# Antibody variants against protein translation factor SUI1 homolog 2

The target is protein translation factor SUI1 homolog 2, from rosids: MSDLEVQVPTAFDPFADANAEDSGAGTKEYVHIRVQQRNGRKSLTTVQGLKKEYSYSKILKDLKKEFCCNGTVVQDSELGQVIQLQGDQRKNVSTFLVQAGLVKKDNIKIHGF

The starting antibody Fv, numbered sequentially along each chain, is: VH: QVQLQESGPGLVKPSETLSLTCTVSGFEDILVQIHWVRQAPGKGLEWLGVIRYLGITTYNTPFTSRLTISVDTSKNQFSLKLSSVTAADTAVYYCARTEDETIAHWGQGTLVTVSS VL: EIVLTQSPDFQSVTPKEKVTITCRASQSVKSDLHWYQQKPDQSPKLLIKHATTLNSGIPSRFSGSGSGTDFTLTINSLEAEDAATYYCQQDYELPLTFGQGTKLEIK

This is the structural model for those sequences.
């Protein structure tokens, strides 16, 4: 039994292209919460699109504490910072972000529900 | 029961800084959002700003240069400072807390009069 | 900034009658519109949240309807204690805004 396999998933693509209905409606931006199932491992939840001025490291610290899970912030050249959490945290993260006032409920897209 | 209480001086001289505190009772919650709203005598409600998770603030546009909202988490106390006041800043000032994504709990309000 | 325009500004009403107050938003706020009651020298009190949901402890004679840009607060069978000023408020986007208020008086 080992938790070292929770590290950065190289075969995992949390940003599956085409199914992200493009946000072609002007400047409206969404926070996208996705999950990716991995064979023989826990799922990963990703959070993409939070405002750049927010401290992702402080948010991640609180998410890990509140959800009792591992997580990391990943840099993406096109998407910027992305929060990754171990497990299916889609409901937990969306509730936290709304209650914190970081994002409106209507501006969250939860994929895979 | 959530309770909020504003406090501060009732009279402030023009050009000085109006300073108020809001004491919030109830369970500690890092996700609490506190709004400040004011009401000039005989007028409607005017939103001033909000402080939320991680001390993130947003101010209504006319106030961005004069308004500071802050929190002292050790005392569960929120503060509002409005600099360079004039008679137009005379109002009842409220602090209020969000519940279920709405402003649901209001303090009793405190009248601040700006007069020389 | 989203402007909320209430109608009417003032209404004098006979007890037990039905009262309708409207709120129009300058752009869609979806269901992010709330109604408050404020009696003289008192703090605002939340009546209706999210356009249609009655807040806990509020009498069932109050109801809300609408979505998008056009919203209505209804008071069925007005009581004397309902004399107050009523405000709509949106939190679809910051800055939060309030309607100008509707003052109800009892004849």
């Amino acid at each position: 039994m080992s938790d070292l396999e929770v590290q950065v998933p190289t075969a995992f693509d949390p940003f599956a292209d085409a199914n992200a209905e493009d946000s072609g409606a002007g400047t409206k931006e969404y926070v996208h919460i996705r999950v990716q199932q991995r064979n023989g491992r826990k799922s990963l939840t990703t959070v993409q699109g939070l405002k750049k001025e927010y401290s992702y490291s402080k948010i991640l610290k609180d998410l890990k504490k509140e959800f009792c899970c591992n997580g990391t912030v990943v840099q993406d050249s096109e998407l910027g910072q992305v929060i990754q959490l171990q497990g299916d945290q889609r409901k937990n993260v969306s509730t936290f972000l709304v209650q914190a006032g970081l994002v409106k409920k209507d501006n969250i897209k939860i994929h895979g529900f | 029961q959530v309770q909020l209480q504003e406090s501060g001086p009732g009279l402030v001289k023009p050009s000085e800084t109006l300073s108020l505190t809001c004491t919030v009772s109830g369970f500690e919650d890092i996700l609490v959002q506190i709004h400040w709203v004011r009401q000039a005598p005989g007028k409607g409600l005017e939103w001033l700003g909000v402080i939320r998770y991680l001390g993130i603030t947003t101010y209504n546009t006319p106030f961005t240069s004069r308004l500071t909202i802050s929190v002292d988490t050790s005392k569960n106390q929120f503060s509002l400072k409005l600099s360079s006041v004039t008679a137009a800043d005379t109002a009842v000032y409220y602090c209020a807390r969000t519940e279920d994504e709405t402003i649901a709990h209001w303090g009793q309000g405190t009248l601040v009069t700006v007069s020389s | 900034e989203i402007v909320l325009t209430q109608s009417p500004d003032f209404q004098s009403v006979t007890p037990k009658e039905k009262v309708t107050i409207t709120c129009r938003a300058s752009q869609s706020v979806k269901s992010d519109l709330h109604w408050y009651q404020q009696k003289p020298d008192q703090s605002p009190k939340l009546l209706i949240k999210h356009a249609t949901t009655l807040n806990s402890g509020i009498p069932s004679r109050f109801s809300g309807s609408g979505s998008g840009t056009d919203f209505t607060l209804t008071i069925n069978s007005l009581e004397a204690e309902d004399a107050a000023t009523y405000y709509c408020q949106q939190d679809y986007e910051l800055p939060l805004t309030f309607g100008q208020g509707t003052k109800l008086e009892i004849k």

All structures and binding outcomes here are computed, and none has been measured.

## 1. VH Y53W

What does VH Y53W do to binding strength? Predicted strength falls sharply from that of the starting design, which remains the running best.

VH Y53, in CDR-H2, hydrogen-bonds to target D62 and packs against target D62, F96, A100 and L102. With tryptophan, the antibody has no reliable modelled position on the target. The side chain is still aromatic, but it is larger and lacks the hydroxyl, so it probably cannot reproduce that fit.

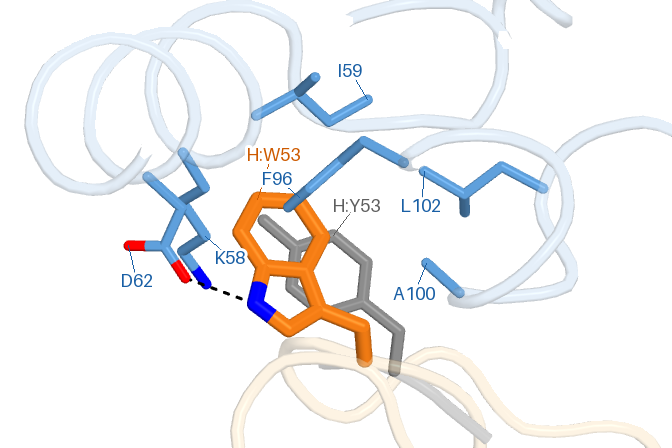
VH Y53W, with the old side chain gray, the new one orange, and target residues including D62, F96, A100 and L102 blue. Each close-up shows one of several predicted models, with close polar atoms joined by dashes; the text follows the consensus of the predictions, so the two can differ.

## 2. VH L31V

Is binding tighter, looser or the same with VH L31V? Looser, by prediction, so leucine stays.

Either side chain at this CDR-H1 position touches target F96, Q99 and A100. The differences lie nearby: VH R52 loses its hydrogen bond to the target G101 backbone, while VH Q33 gains one to the target V98 backbone and meets target G101. VH I30 also settles against target E66. The shorter valine may cause a rearrangement that costs more than it returns.

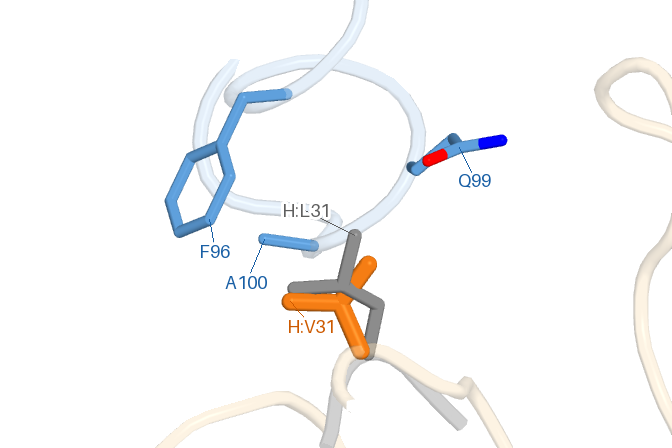
VH L31V beside target F96, Q99 and A100.

## 3. VH Y53E + VL D91N

Does VH Y53E + VL D91N weaken or strengthen the grip? It greatly weakens the modelled grip, and neither mutation is kept.

No dependable bound structure emerges. Glutamate removes the tyrosine ring and would bring a negative charge near target D62. VL D91, in CDR-L3, holds target K104 by a backbone hydrogen bond and a salt bridge, and neutral asparagine cannot form the bridge. Either mutation could be responsible.

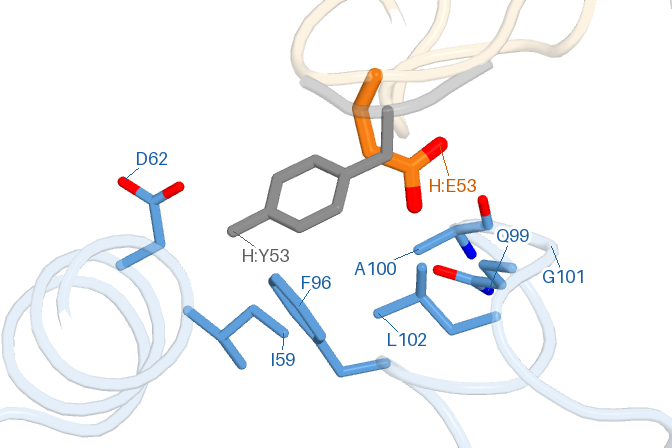
VH Y53E overlaid on the earlier pose, near target D62, F96, A100 and L102.

## 4. VH Y53L

How does VH Y53L affect the bound state? The computed bound state is strongly destabilised, leaving the running best unchanged.

The complex can no longer be modelled with confidence. Leucine is hydrophobic, like target F96 and L102, but offers neither a flat ring nor a hydrogen bond to target D62. Hydrophobicity alone seems insufficient here.

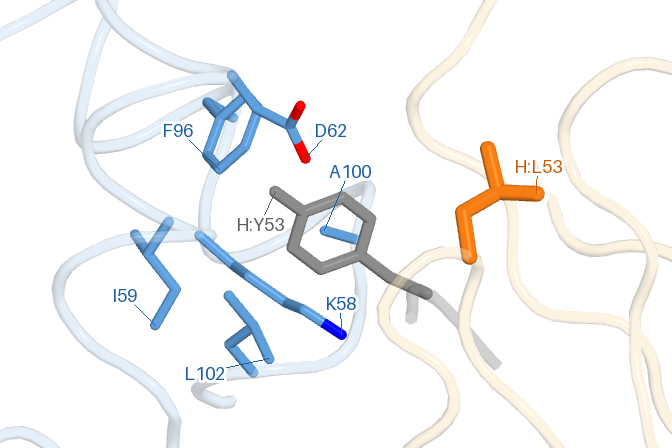
VH Y53L among target I59, D62, F96 and L102.

## 5. VH I56T

Would VH I56T make a stronger or weaker binder? A much weaker one is predicted, so isoleucine is retained.

VH I56, in CDR-H2, rests against Y54 in a target loop. With threonine, the antibody's placement becomes uncertain. Threonine keeps the branching but is smaller and more polar, which suggests that the target's ring needs a substantial nonpolar partner.

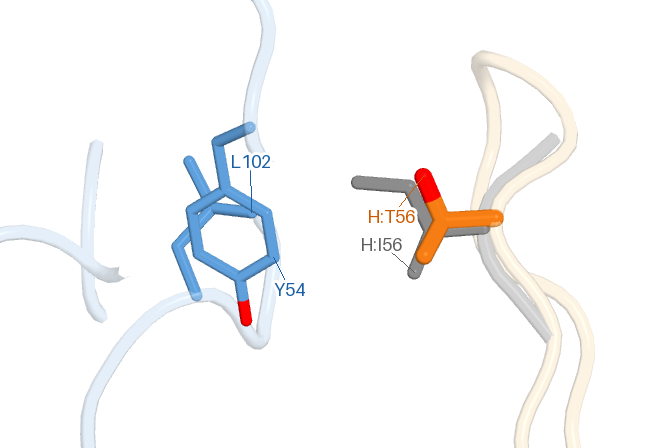
VH I56T superimposed on the earlier pose, with target Y54 and L102.

## 6. VH I30D + VL K30F

Is binding impaired by VH I30D + VL K30F? Yes, predicted binding suffers, and the pair is dropped.

VH I30, in CDR-H1, only grazes target D62 and E66, while VL K30, in CDR-L1, brushes target D106. Neither replacement keeps a steady contact. Adding negative charge and removing positive charge near acidic target residues could both hurt, but their effects cannot be separated.

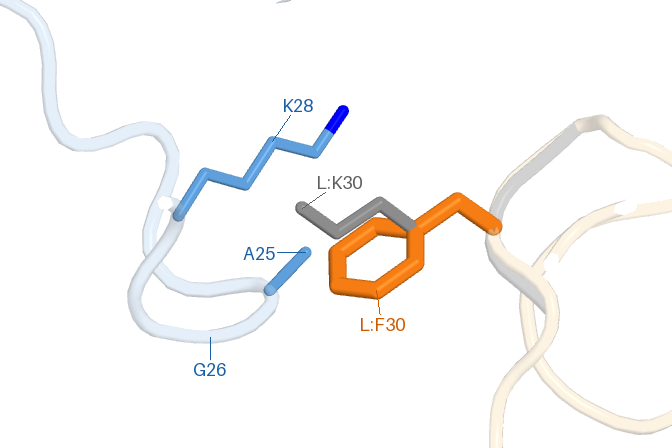
VL K30F, with the old binder overlaid on the new pose, near target A25, G26 and K28.

## 7. VH I30F + VH E101L

What is the impact of VH I30F + VH E101L on binding strength? Computed strength drops steeply, so the running best stands.

VH E101, in CDR-H3, lies against target V98 and K105, and leucine removes its negative charge beside a lysine-bearing loop. Phenylalanine adds bulk where VH I30 lightly meets target D62 and E66. The variant yields no trustworthy complex, and either change may contribute.

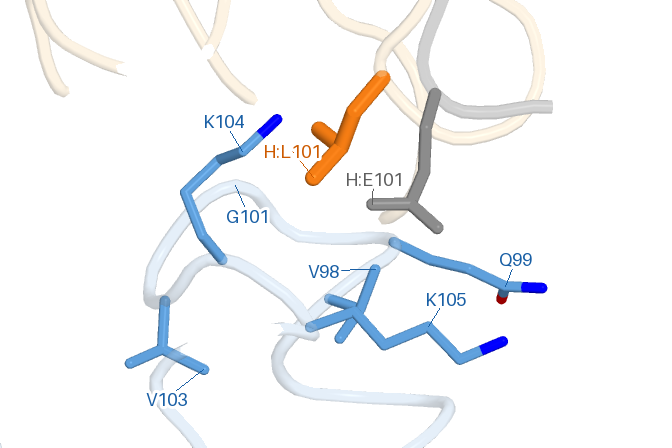
VH E101L placed on the earlier pose, alongside target V98, K104 and K105.

## 8. VH Y53N

Does VH Y53N give tighter, looser or equal binding? Far looser binding is expected, and tyrosine stays.

The prediction settles on no convincing arrangement. Asparagine can donate a hydrogen bond, but is probably too short to reach target D62 as tyrosine does, and too polar to cover target F96, A100 and L102.

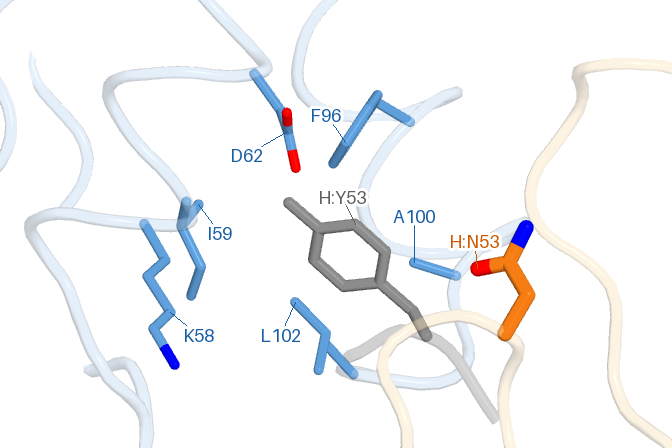
VH Y53N overlaid on the earlier pose, with target D62, F96, A100 and L102.

## 9. VH Y53I

Is the grip strengthened or weakened by VH Y53I? The predicted grip is severely weakened, so this mutation is set aside.

The binding geometry is again uncertain. Like leucine, isoleucine has no ring and cannot hydrogen-bond to target D62. Taken together, the substitutions suggest that this site needs tyrosine's particular combination of shape, reach and polar tip.

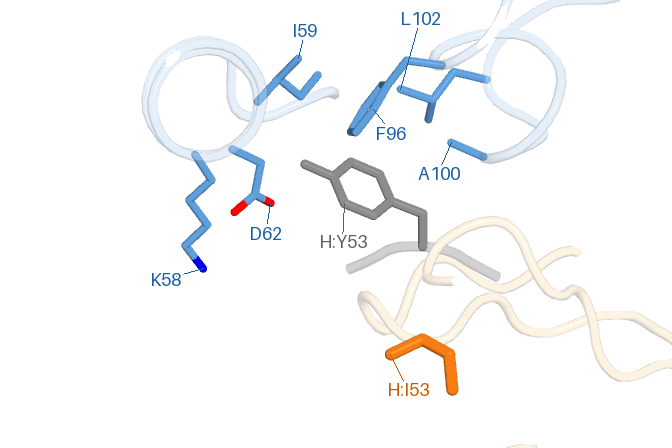
VH Y53I superimposed on the earlier pose, near target K58, D62, F96 and L102.

## 10. VL K30R

What happens to the bound state with VL K30R? The modelled bound state is greatly stabilised, and this variant becomes the running best.

Lysine makes only glancing contact with target D106, whereas arginine hydrogen-bonds to target N107 in the same loop. Both are positive, so the gain probably comes from arginine's longer reach and its broad, hydrogen-donating guanidinium group.

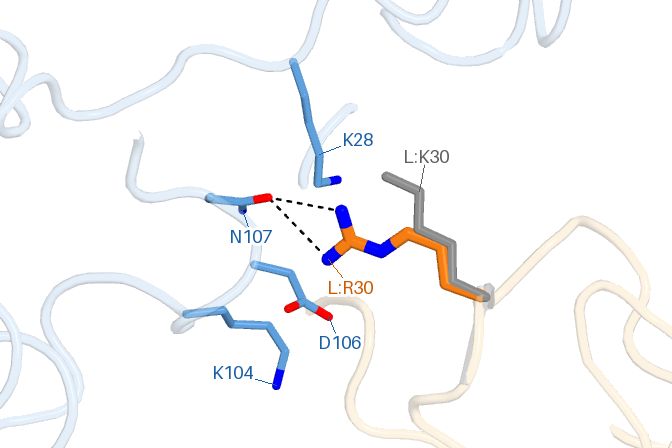
VL K30R, with the old binder overlaid on the new pose, beside target K104, D106 and N107.

## 11. VH Y53D + VH I56L

With VH Y53D + VH I56L, is the binder stronger or weaker? It is predicted to be far weaker than the running best, which keeps only VL K30R.

No reliable complex is obtained. Aspartate gives up the tyrosine's packing and may repel target D62. Leucine stays nonpolar but changes the shape presented to target Y54. Since other mutations of VH Y53 are damaging alone, this pair says little about VH I56L.

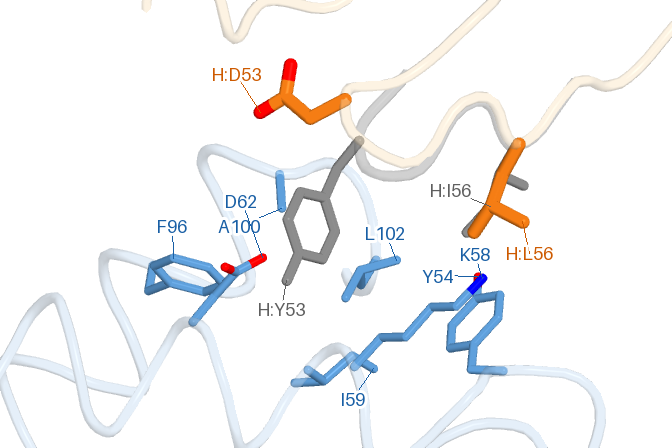
VH Y53D + VH I56L placed on the earlier pose, with target Y54, D62, F96 and L102.

## 12. VL Y92M

Does VL Y92M impair binding? No, predicted binding is roughly preserved, though the mutation is not carried forward.

In the running best, VL Y92 of CDR-L3 leans on target K28. Methionine instead just brushes target K104, and the antibody shifts on the target. The contact with target K28 therefore appears dispensable, or the shift makes up for it.

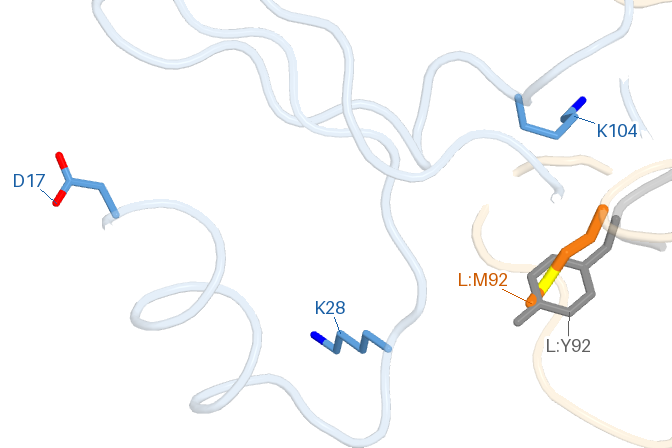
VL Y92M with target D17, K28 and K104.

## 13. VH R52A + VL D32Y

How does binding strength respond to VH R52A + VL D32Y? Predicted strength decreases greatly, and both mutations are discarded.

VH R52, in CDR-H2, sits against target G101 and hydrogen-bonds to its backbone. VL D32, in CDR-L1, packs against target K104 and forms a salt bridge with it, although the like-charged target D106 is close. The replacements can make neither that hydrogen bond nor that bridge, and the antibody cannot be placed confidently. Either loss could explain the result.

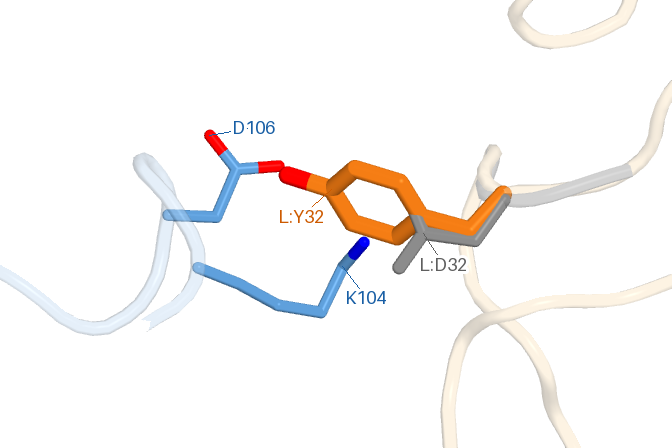
VL D32Y overlaid on the earlier pose, next to target K104 and D106.

## 14. VH G55E + VH T102S

What is the verdict on VH G55E + VH T102S: tighter, looser or the same? Tighter, as computed, so both mutations join VL K30R in the running best.

Neither VH position 55, in CDR-H2, nor VH position 102, in CDR-H3, touches the target consistently before or after. The contacts do not explain the gain, and neither mutation can be credited alone.

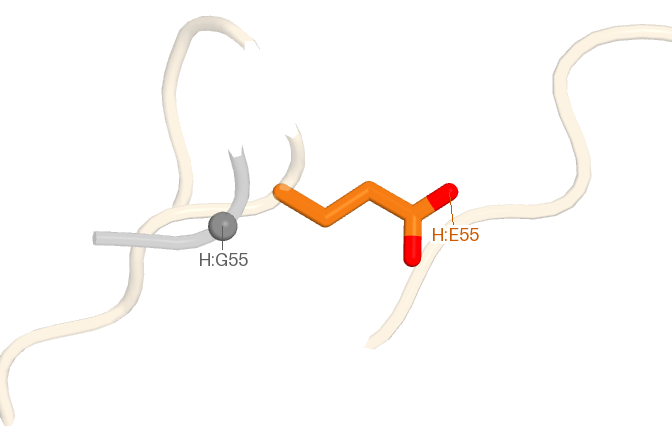
VH G55E, with no target residue close enough to draw.

## 15. VH L31D + VL D91Q

Would VH L31D + VL D91Q strengthen or weaken the hold on the target? It weakens the predicted hold by a wide margin, so the running best is unchanged.

VH D31 still meets target Q99 but loses leucine's contacts with target F96 and A100. VL Q91 keeps the backbone hydrogen bond to target K104 but loses the salt bridge. Elsewhere, VH Q33 stops packing against target A100, as does VL D32 against target K104, while VH I30 gains contacts with target E66 and F96. Lost nonpolar packing and lost charge pairing are both plausible causes.

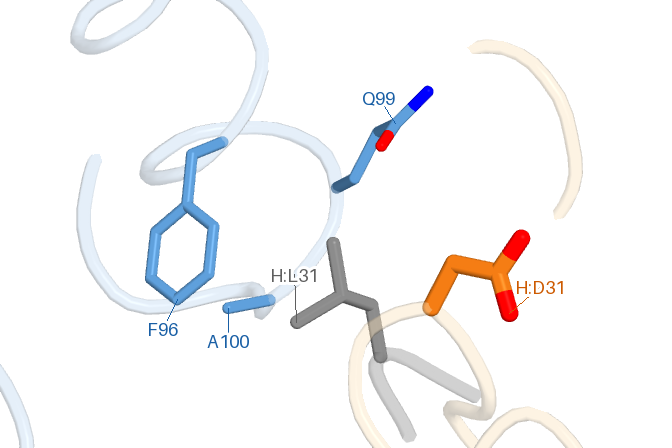
VH L31D beside target F96, Q99 and A100.

## 16. VL S31K

How would you describe the bound state after VL S31K? Its predicted stability is essentially unaltered, and serine stays.

Neither side chain at this CDR-L1 position makes lasting contact with the target, so the added charge seems to find no partner.

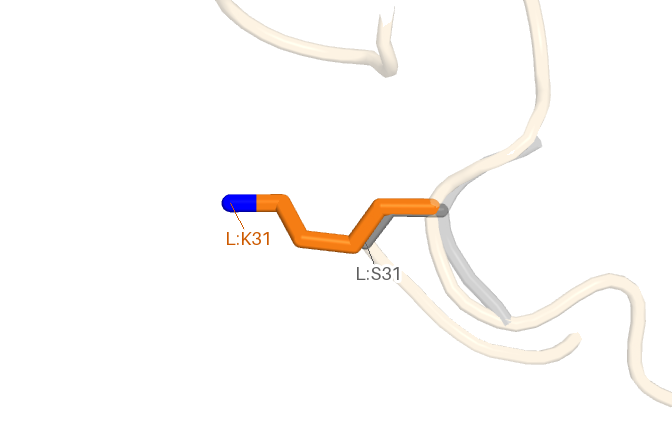
VL S31K, with no target residue near enough to show.

## The best design and what the target wants

The overall best carries VH G55E + VH T102S + VL K30R. Its interface is modelled confidently, and it is predicted to bind far better than the start.

Its sequence is: VH: QVQLQESGPGLVKPSETLSLTCTVSGFEDILVQIHWVRQAPGKGLEWLGVIRYLEITTYNTPFTSRLTISVDTSKNQFSLKLSSVTAADTAVYYCARTEDESIAHWGQGTLVTVSS VL: EIVLTQSPDFQSVTPKEKVTITCRASQSVRSDLHWYQQKPDQSPKLLIKHATTLNSGIPSRFSGSGSGTDFTLTINSLEAEDAATYYCQQDYELPLTFGQGTKLEIK

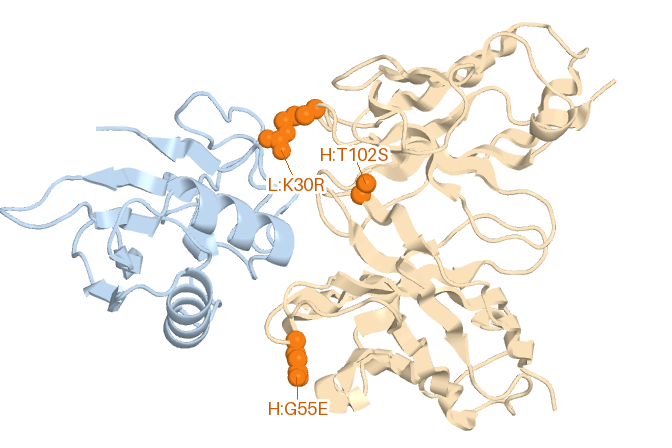
The whole final complex, with the target pale blue, the binder pale orange, and side chains that differ from the start as orange spheres.

Against the target's helices, the predictions favor tyrosine at VH 53, bonding to target D62 while covering target F96, A100 and the neighbouring L102. They also favor sizeable nonpolar side chains nearby: VH L31 against target F96, Q99 and A100, and VH I56 against target Y54. VH Q33 and VH R52 supply hydrogen bonds to the target backbone at Q99 and G101.

Along the target loop from K104 to N107, the predictions favor charged partners. VH E101, VL D32 and VL D91 all form salt bridges with target K104 in the best design, and arginine at VL 30 reaches target N107. The evidence for those acidic residues and VH R52 comes only from paired mutations, as does the unexplained benefit of VH G55E + VH T102S.

The predictions argue against replacing VH Y53, shortening VH L31 or putting a small polar residue at VH 56, and, less directly, against removing the negative charges around target K104.